The target was a 2'-5' RNA ligase from Streptomycetaceae, and the sequence used may represent one domain of the protein. Its binding site consisted mostly of loops: a proline-rich stretch near the N-terminus and two further loops, bordered by strand residues and several arginines.

Target sequence: MKAFHPTFGRQPWPDGVRVLQVYALPDLSAGSALRTLLGDLRKSLAGFPVVPVPDDHAHITLDMITSTPPDAIGEAERRELADRLRTAVAGTGPLVLQAGSPLAYRTGVRLDLHPDHQLAVLQHRVRSAIHQVCGPDSTAYPLGVLHMTAGYAAADVDTDELAQVIHRVRPGHAPFTVRRIELIEVYWQRVPVDGSDASGRRIRWDTVAAVPLDDVPTAGLHATSDSR

The starting design, a 77-residue minibinder: GLSMEELVEITRGLPPGSPEMKEVQRQWFENLKADQAQYQAELAAILASDSDDDDEDNPKSVPGRVKRLKEWYRPEQ

The two are predicted to dock like this:
């Protein structure tokens, strides 16, 4: 496992440089299985030079606007983008997924997501919404496998040792729900890591717009009878 | 333009939203345009090559080389 350096293709992402992105955010209500899994992973990783992603920054990347700096995108265009994202999620109820198993990735620890086909549909709708406002060249790079990062390596790590440690986390899977997407300005912060000469990375963002999914799927037998 | 290492080093002491950070952002987004142009040129070269193997799990096939190129240009987050 190699130290994580944020990149777009072959270009390093400098600390503090902002990129406008769209994330799906998990519901991390108190007592959730996903919060427990992330907590257990942080405990298992404590002996490694890995910066954990905190619970309030658990995220799934849906798309990124890489043609233009966020400060060059005006308020009217930002408002139109938020409106198009509301259209992109219309008719989509809460998405129920499983996170896990934990994976030792090239530069950190990831949670796999399954089934991911509904998120992949949402990802394509989000990309289409971005293209309608910002043009087809606004999204520069191919999208990867949908995942949730649990931690970023601050230094080189023995993958075999780390993989063995995270494999012992039980349960190694957690159900979770996606109830919203967010339009955000993402940047990286350097952080000191105990027992390492290298600096780690912490993901940071500022929310531009929160876009809720529907509270109840409109597909099915009927609206729920709770009448409230 | 600035190299990868020079861009990273320059940002270590810059306040968020400073005029200097805005100029780094402008230069970096110009580098992303060049990177995307390189990706498209490499993709076009692969698609123009001779191959009759359509197995994307074969790293020497056209589909396999396209898959690997996409993985090389995929953002890591």
């Amino acid at each position: 496992m190699k130290a994580f350096h944020p990149t777009f293709g072959r270009q390093p992402w400098p600390d503090g440089v902002r990129v406008l992105q769209v994330y799906a955010l998990p519901d991390l209500s108190a007592g959730s299985a996903l919060r427990t899994l992330l907590g257990d992973l942080r405990k298992s990783l404590a002996g490694f030079p890995v910066v954990p992603v905190p619970d309030d920054h658990a995220h799934i990347t849906l798309d990124m606007i890489t043609s233009t700096p966020p400060d060059a995108i005006g308020e009217a265009e930002r408002r139109e983008l938020a409106d198009r994202l509301r259209t992109a999620v219309a008719g989509t109820g809460p998405l129920v997924l499983q996170a896990g198993s934990p994976l030792a990735y090239r530069t950190g620890v990831r949670l796999d997501l399954h089934p991911d086909h509904q998120l992949a549909v949402l990802q394509h709708r989000v990309r289409s919404a971005i293209h309608q406002v910002c043009g087809p060249d606004s999204t520069a790079y191919p999208l990867g496998v949908l995942h949730m990062t649990a931690g970023y390596a601050a230094a080189d790590v023995d993958t075999d040792e780390l993989a063995q440690v995270i494999h012992r986390v039980r349960p190694g899977h957690a159900p979770f729900t996606v109830r919203r997407i967010e339009l955000i300005e993402v940047y990286w912060q350097r952080v000191p890591v105990d027992g390492s000469d290298a600096s780690g990375r912490r993901i940071r963002w500022d929310t531009v717009a929160a876009v809720p999914l529907d509270d109840v799927p409109t597909a099915g037998l009927h609206a729920t009878s709770d009448s409230r | 333009g600035l190299s990868m290492e020079e861009l990273v080093e320059i940002t270590r002491g810059l306040p968020p939203g400073s005029p200097e950070m805005k100029e780094v952002q402008r230069q970096w987004f110009e580098n992303l345009k060049a990177d995307q142009a390189q990706y498209q040129a490499e993709l076009a070269a692969i698609l123009a090559s001779d191959s009759d193997d359509d197995d994307e799990d074969n790293p020497k096939s056209v589909p396999g080389r396209v898959k690997r190129l996409k993985e090389w240009y995929r953002p890591e987050q």

The binder's first helix lay against target Pro12 and Pro14. Its second helix ran across the site, with Trp28 against the target's N-terminal loop, Phe29 against target Thr66 and Thr68 to Pro70, and Leu32 between target Gln11, Thr66 and Tyr141. The third helix and tail met the target around Gly9, Arg106 and Pro142. All structures and outcomes described here were computed rather than measured, with each predicted complex assessed at its binding interface.

## Trial 1: positions 25 and 73

Phenylalanine in place of Gln25 and valine in place of Tyr73 gave a binder that underperformed the starting design in silico. Phe25 still touched target Val17 but could not reproduce the glutamine's hydrogen bond to the backbone of target Arg18. Val73 retained the backbone bond to target Gly9 and the contacts with Tyr141 and Pro142. Losing either the amide or the tyrosine ring may have mattered, but the effects were not separated. Neither substitution was kept.

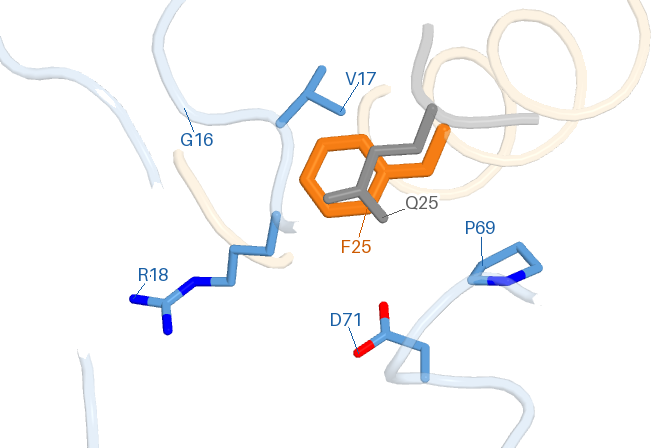
Phenylalanine (orange) in place of binder Gln25 (gray), with target residues including Val17, Arg18 and Asp71 in blue. Dashes in these pictures mark polar contacts in a single prediction; some don't hold up in repeat predictions, and the text doesn't count them.

## Trial 2: positions 21 and 25

Tryptophan in place of both Met21 and Gln25 of the binder was computed to be unfavorable relative to the starting design, which was retained. The original side chains had rested against target Gly16 and Val17, respectively. The variant could not be placed reliably on the target, so crowding of this loop by two large rings remained only a possible explanation.

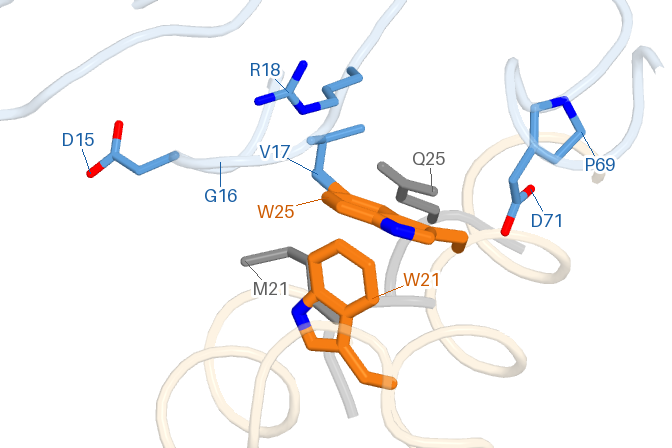
Tryptophans in place of binder Met21 and Gln25, beside target Asp15 to Arg18, Pro69 and Asp71.

## Trial 3: positions 28 and 70

With lysine in place of Trp28 and valine in place of Lys70, the binder greatly underperformed the starting design in silico and was set aside. Trp28 had nestled among target Phe8, Pro12, Trp13, Pro14, Val17 and Val19, whereas Lys70 had touched only target Pro142. No dependable complex was predicted. A charged, flexible lysine would plausibly be a poor replacement for a ring in that nonpolar patch, although the valine may also have contributed.

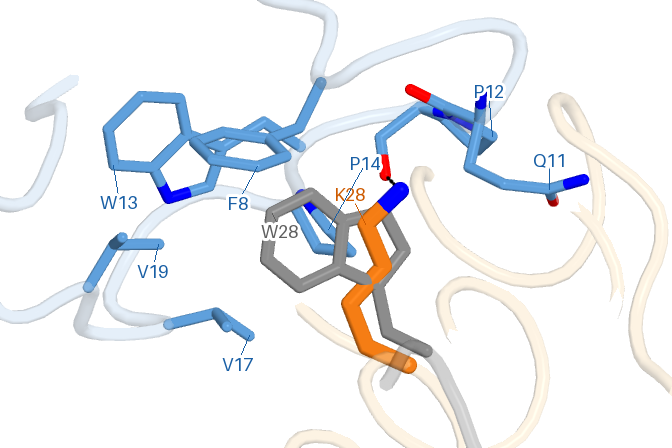
Lysine in place of binder Trp28, among target Phe8, Gln11 to Pro14, Val17 and Val19.

## Trial 4: position 76

Aspartate in place of Glu76, in the binder's tail, was computed to be about neutral, leaving the starting design in place. The shorter acid lost the salt bridge to target Arg106 and only grazed Arg110. Binder Gln25 also lost its bond to the target Arg18 backbone. Neither interaction therefore appeared essential.

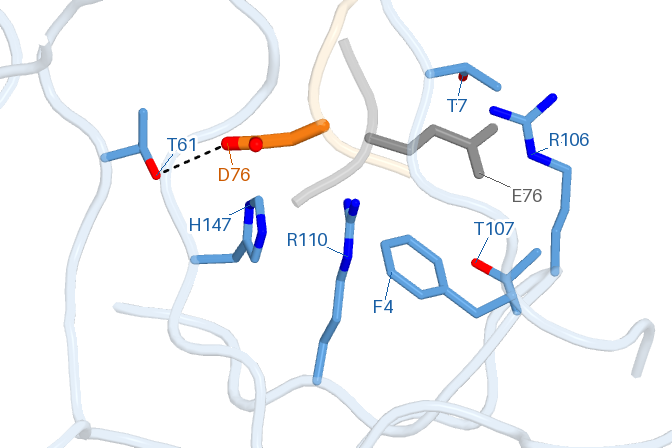
Aspartate in place of binder Glu76, near target Thr7, Arg106 and Arg110.

## Trial 5: position 33

Arginine in place of Lys33, on the binder's second helix, roughly matched the starting design in silico and was not adopted. The lysine had made no consistent contact, while the arginine formed a hydrogen bond to the backbone of target Ser67. Elsewhere, binder Arg74 lost contact with target Leu143. These changes may have offset each other, or a peripheral bond may simply have been worth little.

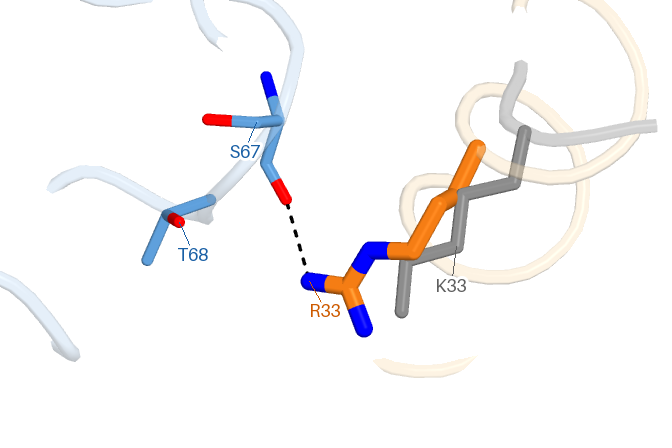
Arginine in place of binder Lys33, beside target Ser67 and Thr68.

## Trial 6: positions 28 and 72

Tyrosine in place of Trp28, together with alanine in place of Trp72, outperformed the starting binder in silico and became the best design so far. Tyr28 preserved most of the tryptophan's packing and its hydrogen bond to the target Pro12 backbone. It no longer reached target Val19, but binder Phe29 took up that contact.

On the third helix, Ala72 gave up the contact with target Arg10 and only brushed Gly9, while binder Glu76 gained a backbone bond to target Thr7. Smaller side chains may have let the binder settle more closely against the N-terminal loop, but neither substitution could be credited alone.

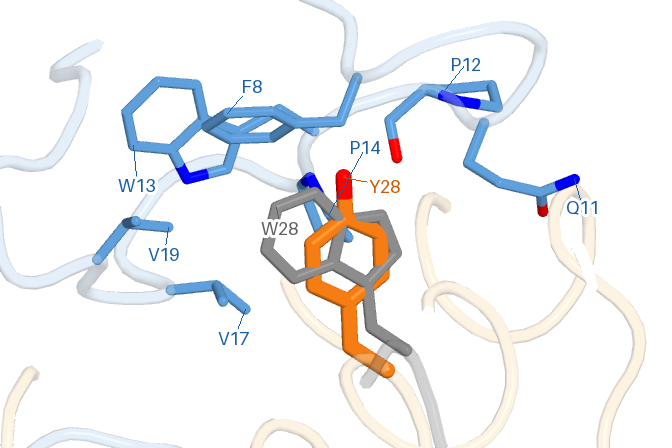
Tyrosine in place of binder Trp28, with target Phe8, Gln11 to Pro14, Val17 and Val19.

## Trial 7: positions 21 and 29

Phenylalanine in place of binder Met21 and asparagine in place of Phe29 were computed to be strongly unfavorable against the best design so far, and both were dropped. Met21 had touched target Gly16 and Val17, and Phe29 had covered target Val19, Thr66 and Thr68 to Pro70. The variant's position on the target was uncertain. A small polar amide probably could not cover that surface as the ring had, though added bulk at position 21 could also have hurt.

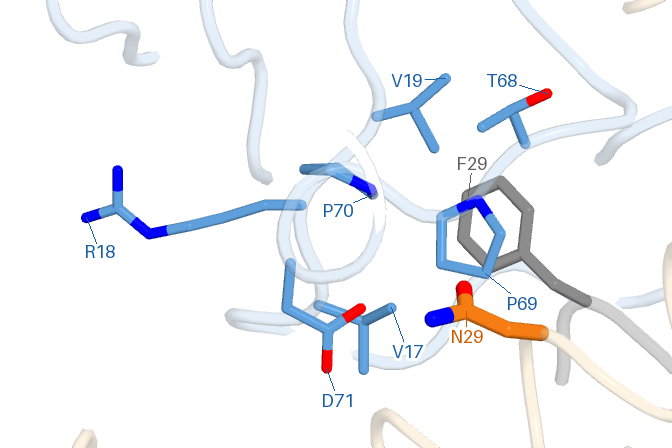
Asparagine in place of binder Phe29, near target Val19, Thr68, Pro69 and Pro70.

## Trial 8: positions 21 and 76

Histidine in place of binder Met21 and lysine in place of Glu76 were computed to be favorable against the best design so far, and both were carried forward. Where methionine had only rested on the loop, His21 made a hydrogen bond to the backbone of target Gly16. Lys76 kept the main-chain bond to target Thr7 but lost the salt bridge to Arg106 and a hydrogen bond to Thr107.

A polar ring may have suited the loop's accessible backbone. The contacts offered no reason for lysine to help near the target's arginines, and the two contributions were not isolated.

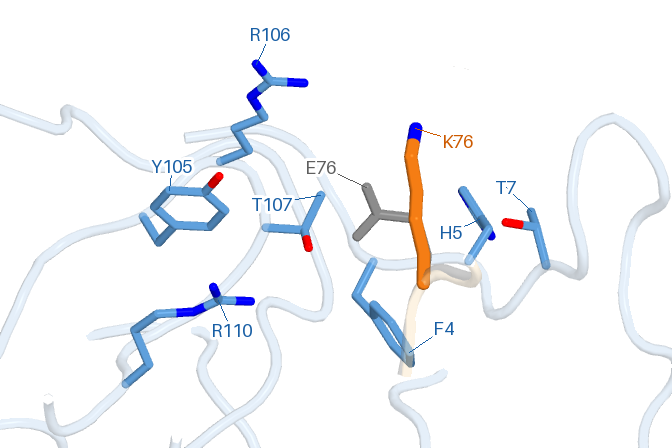
Lysine in place of binder Glu76, with target Thr7, Arg106, Thr107 and Arg110.

## Trial 9: position 32

Alanine in place of binder Leu32 underperformed the best design so far by a wide margin in silico and was not kept. The leucine had bridged target Phe8, Gln11 and Thr66, and without it no reliable binding arrangement emerged. This single substitution tied the loss to position 32, probably because a methyl group was too short to fill the space between two target loops.

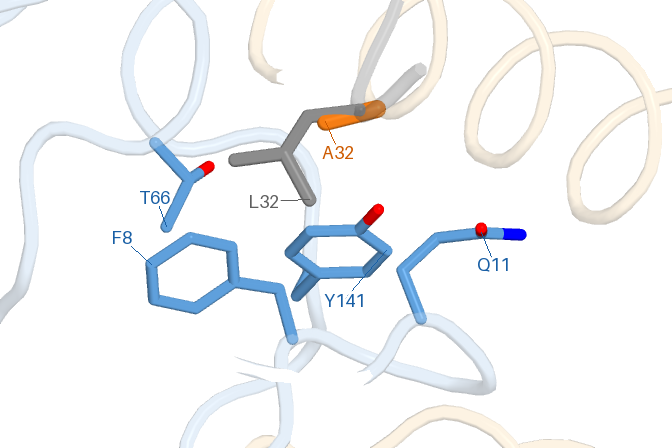
Alanine in place of binder Leu32, among target Phe8, Gln11, Thr66 and Tyr141.

## Trial 10: positions 25 and 32

The combination of serine in place of binder Gln25 and threonine in place of Leu32 was computed to be highly unfavorable, so the best design so far stood. Gln25 had reached target Val17, Arg18 and Asp71, and Leu32 had reached target Phe8, Gln11 and Thr66. The new contacts could not be assigned with confidence. Both replacements were short and polar, and the result was consistent with a need for nonpolar bulk at position 32, without excluding a cost from serine.

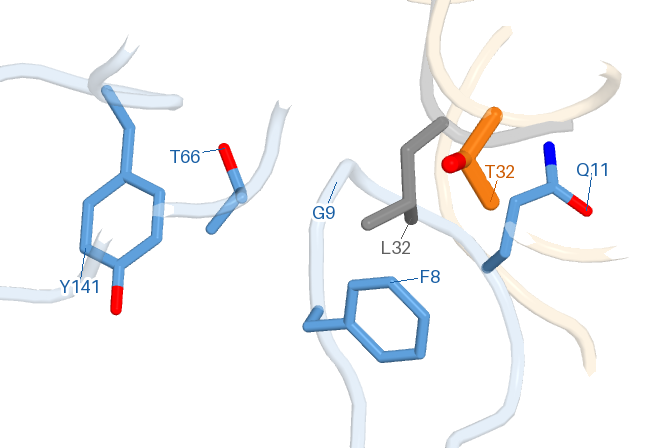
Threonine in place of binder Leu32, near target Phe8, Gly9, Gln11, Thr66 and Tyr141.

## Trial 11: positions 22 and 75

A binder with tyrosine in place of Lys22 and isoleucine in place of Pro75 greatly underperformed the best design so far in silico and was discarded. Tyr22 lay against target Asp71, which the lysine had scarcely reached. Ile75 met the same target residues as the proline: Phe8, Met64 and Tyr141. However, binder Tyr73 lost its backbone bond to target Gly9. Proline's rigid ring may have held the tail in shape for that bond, although the tyrosine at position 22 could have shared responsibility for the outcome.

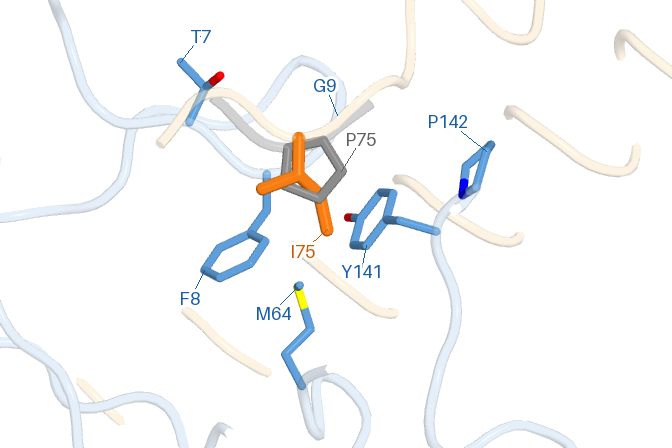
Isoleucine in place of binder Pro75, with target Phe8, Gly9, Met64 and Tyr141.

## Trial 12: positions 25 and 73

Arginine in place of binder Gln25, paired with isoleucine in place of Tyr73, was computed to be strongly unfavorable and did not replace the best design so far. Arg25 formed a salt bridge with target Asp71 and touched Pro69, but left Val17 and Arg18. Ile73 kept the backbone bond to target Gly9 while losing the tyrosine's packing and hydrogen bond with Arg10.

Binder His21 and Tyr28 also lost their bonds to the backbones of target Gly16 and Pro12. The new charge pair apparently did not compensate for these losses along the N-terminal loop.

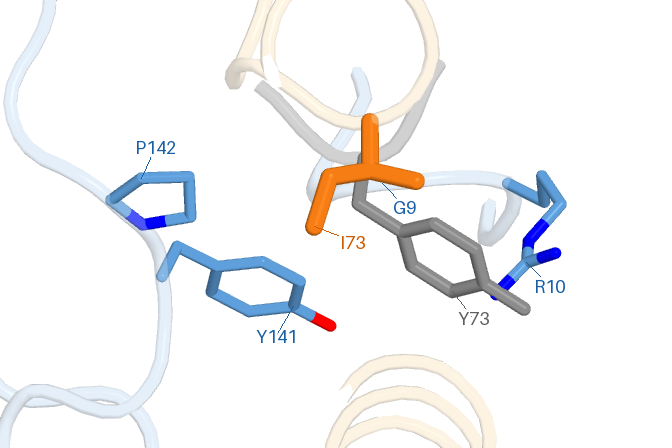
Isoleucine in place of binder Tyr73, beside target Gly9, Arg10, Tyr141 and Pro142.

## Trial 13: positions 22 and 28

With tyrosine in place of Lys22 and glutamate in place of Tyr28, the binder severely underperformed the best design so far in silico, and neither change was retained. Lys22 had only skimmed target Asp71, but Tyr28 had lain among target Phe8, Pro12, Trp13, Pro14 and Val17. The prediction gave no trustworthy placement. As with lysine earlier, a charge at position 28 probably suited this patch poorly, though neither charged residue was tested alone.

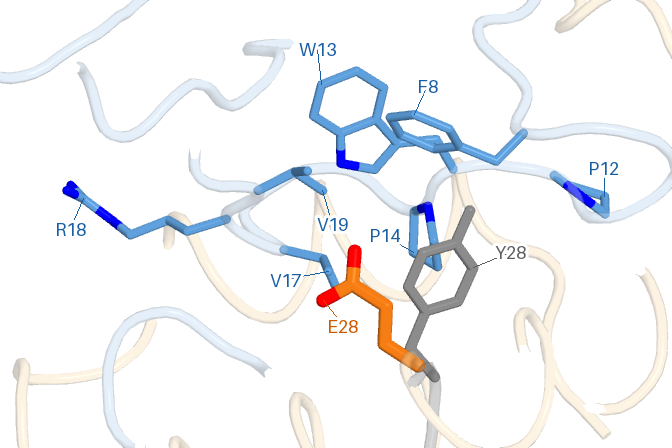
Glutamate in place of binder Tyr28, with the variant laid onto the earlier design's pose near target Phe8, Pro12 to Pro14 and Val17.

## Trial 14: positions 29 and 76

Histidine in place of binder Phe29 and glutamate in place of Lys76 were computed to be unfavorable, leaving the best design so far unchanged. His29 lay along target Thr66 to Pro69 but lacked the phenylalanine's contacts with Val19 and Pro70. Glu76 kept the backbone bond to target Thr7 and restored the interactions with Arg106 and Thr107. Reduced nonpolar coverage by the smaller, more polar ring was a plausible cause, but the return to glutamate could also have counted.

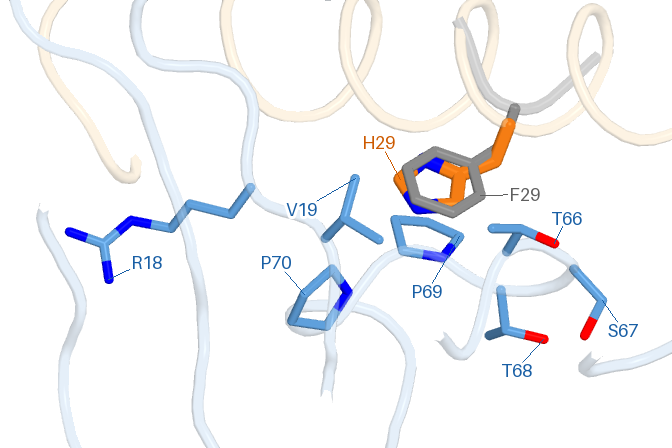
Histidine in place of binder Phe29, with target Val19 and Thr66 to Pro70.

## Trial 15: position 4

Serine in place of Met4, on the binder's first helix, outperformed the best design so far in silico and was carried forward. In the preceding design the methionine had no persistent contact, whereas Ser4 hydrogen-bonded to target Gln11 and lay against Gln11 and Pro12. Binder Glu5 and Val8 also gained contact with target Pro12, suggesting that the small polar residue let the helix approach more closely.

Meanwhile, binder His21 shifted its hydrogen bond from the backbone of target Gly16 to that of Asp15, and binder Tyr28 lost its bond to target Pro12.

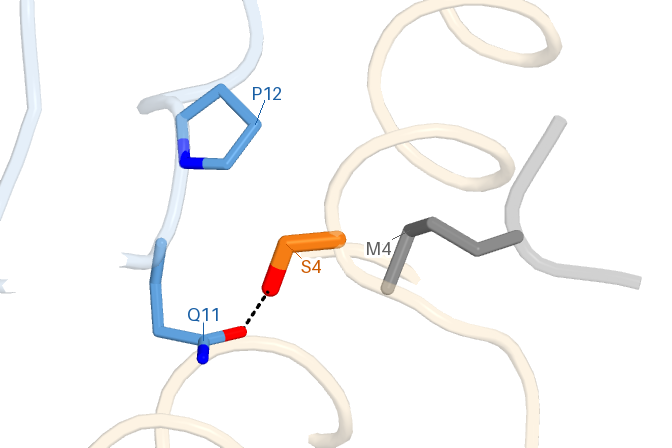
Serine in place of binder Met4, with the old binder laid onto the new pose beside target Gln11 and Pro12.

## Trial 16: positions 11 and 77

Histidine in place of binder Thr11, combined with methionine in place of Gln77, was computed to be highly unfavorable relative to the best design so far and was not adopted. His11 touched target Gly16 instead of Pro14. The terminal glutamine had contacted target Trp13 and hydrogen-bonded to Gln21, while methionine, lacking the amide, found no stable partner. Binder Val8 lost target Pro12, and binder His21 lost target Asp15 and Gly16. Displacement of the first helix by a bulkier residue, release of the tail, or both may have been responsible.

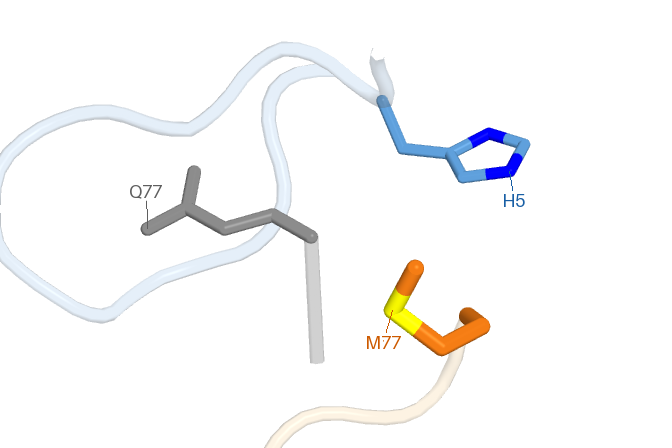
Methionine in place of binder Gln77, with the old binder laid onto the new pose near target His5.

## The resulting design

The best design overall came from trial 15 and greatly outperformed the starting design in silico, with a confidently predicted interface. It carried serine in place of Met4, histidine in place of Met21, tyrosine in place of Trp28, alanine in place of Trp72 and lysine in place of Glu76.

Final sequence: GLSSEELVEITRGLPPGSPEHKEVQRQYFENLKADQAQYQAELAAILASDSDDDDEDNPKSVPGRVKRLKEAYRPKQ

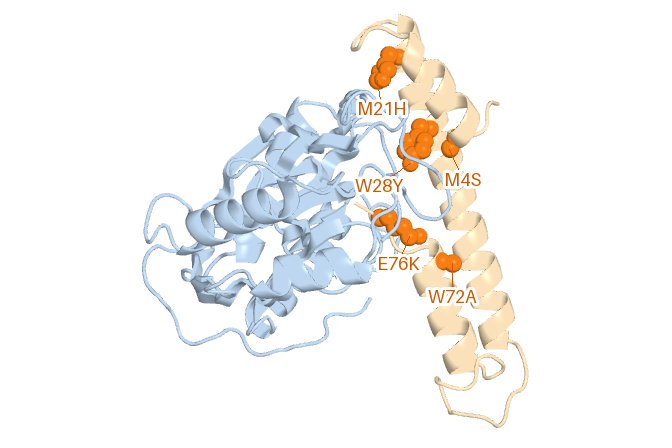
The whole final complex, with the target in pale blue, the binder in pale orange and side chains that differ from the start as orange spheres.

The predictions favored a nonpolar center on the binder's second helix: an aromatic ring at position 28 against target Phe8 and Pro12 to Pro14, phenylalanine at 29 against target Val19 and Thr68 to Pro70, and leucine at 32 against target Phe8 and Gln11. The evidence was most direct for position 32, since the other two were changed only alongside a second substitution.

Around this center, the favored binder offered polar side chains to the target's loops, with serine at position 4, histidine at 21 and glutamine at 25. It kept threonine at 11 against target Pro14. At its far end, alanine was accommodated at 72, Tyr73 and Lys76 bonded through their backbones to target Gly9 and Thr7, Pro75 sat against target Phe8, Met64 and Tyr141, and Gln77 bonded to target Gln21. Among these choices, only the benefit of Ser4 was isolated.

The predictions argued against shrinking binder Leu32 and, on the evidence of paired substitutions, against a charge at 28, a polar residue at 29, large hydrophobic rings at 21, or replacing Thr11, Gln25, Tyr73, Pro75 or Gln77. Variants that gained a salt bridge to target Asp71 or Arg106 while losing other contacts underperformed in silico, suggesting that close packing and hydrogen bonds along the loops mattered more than added charge pairs.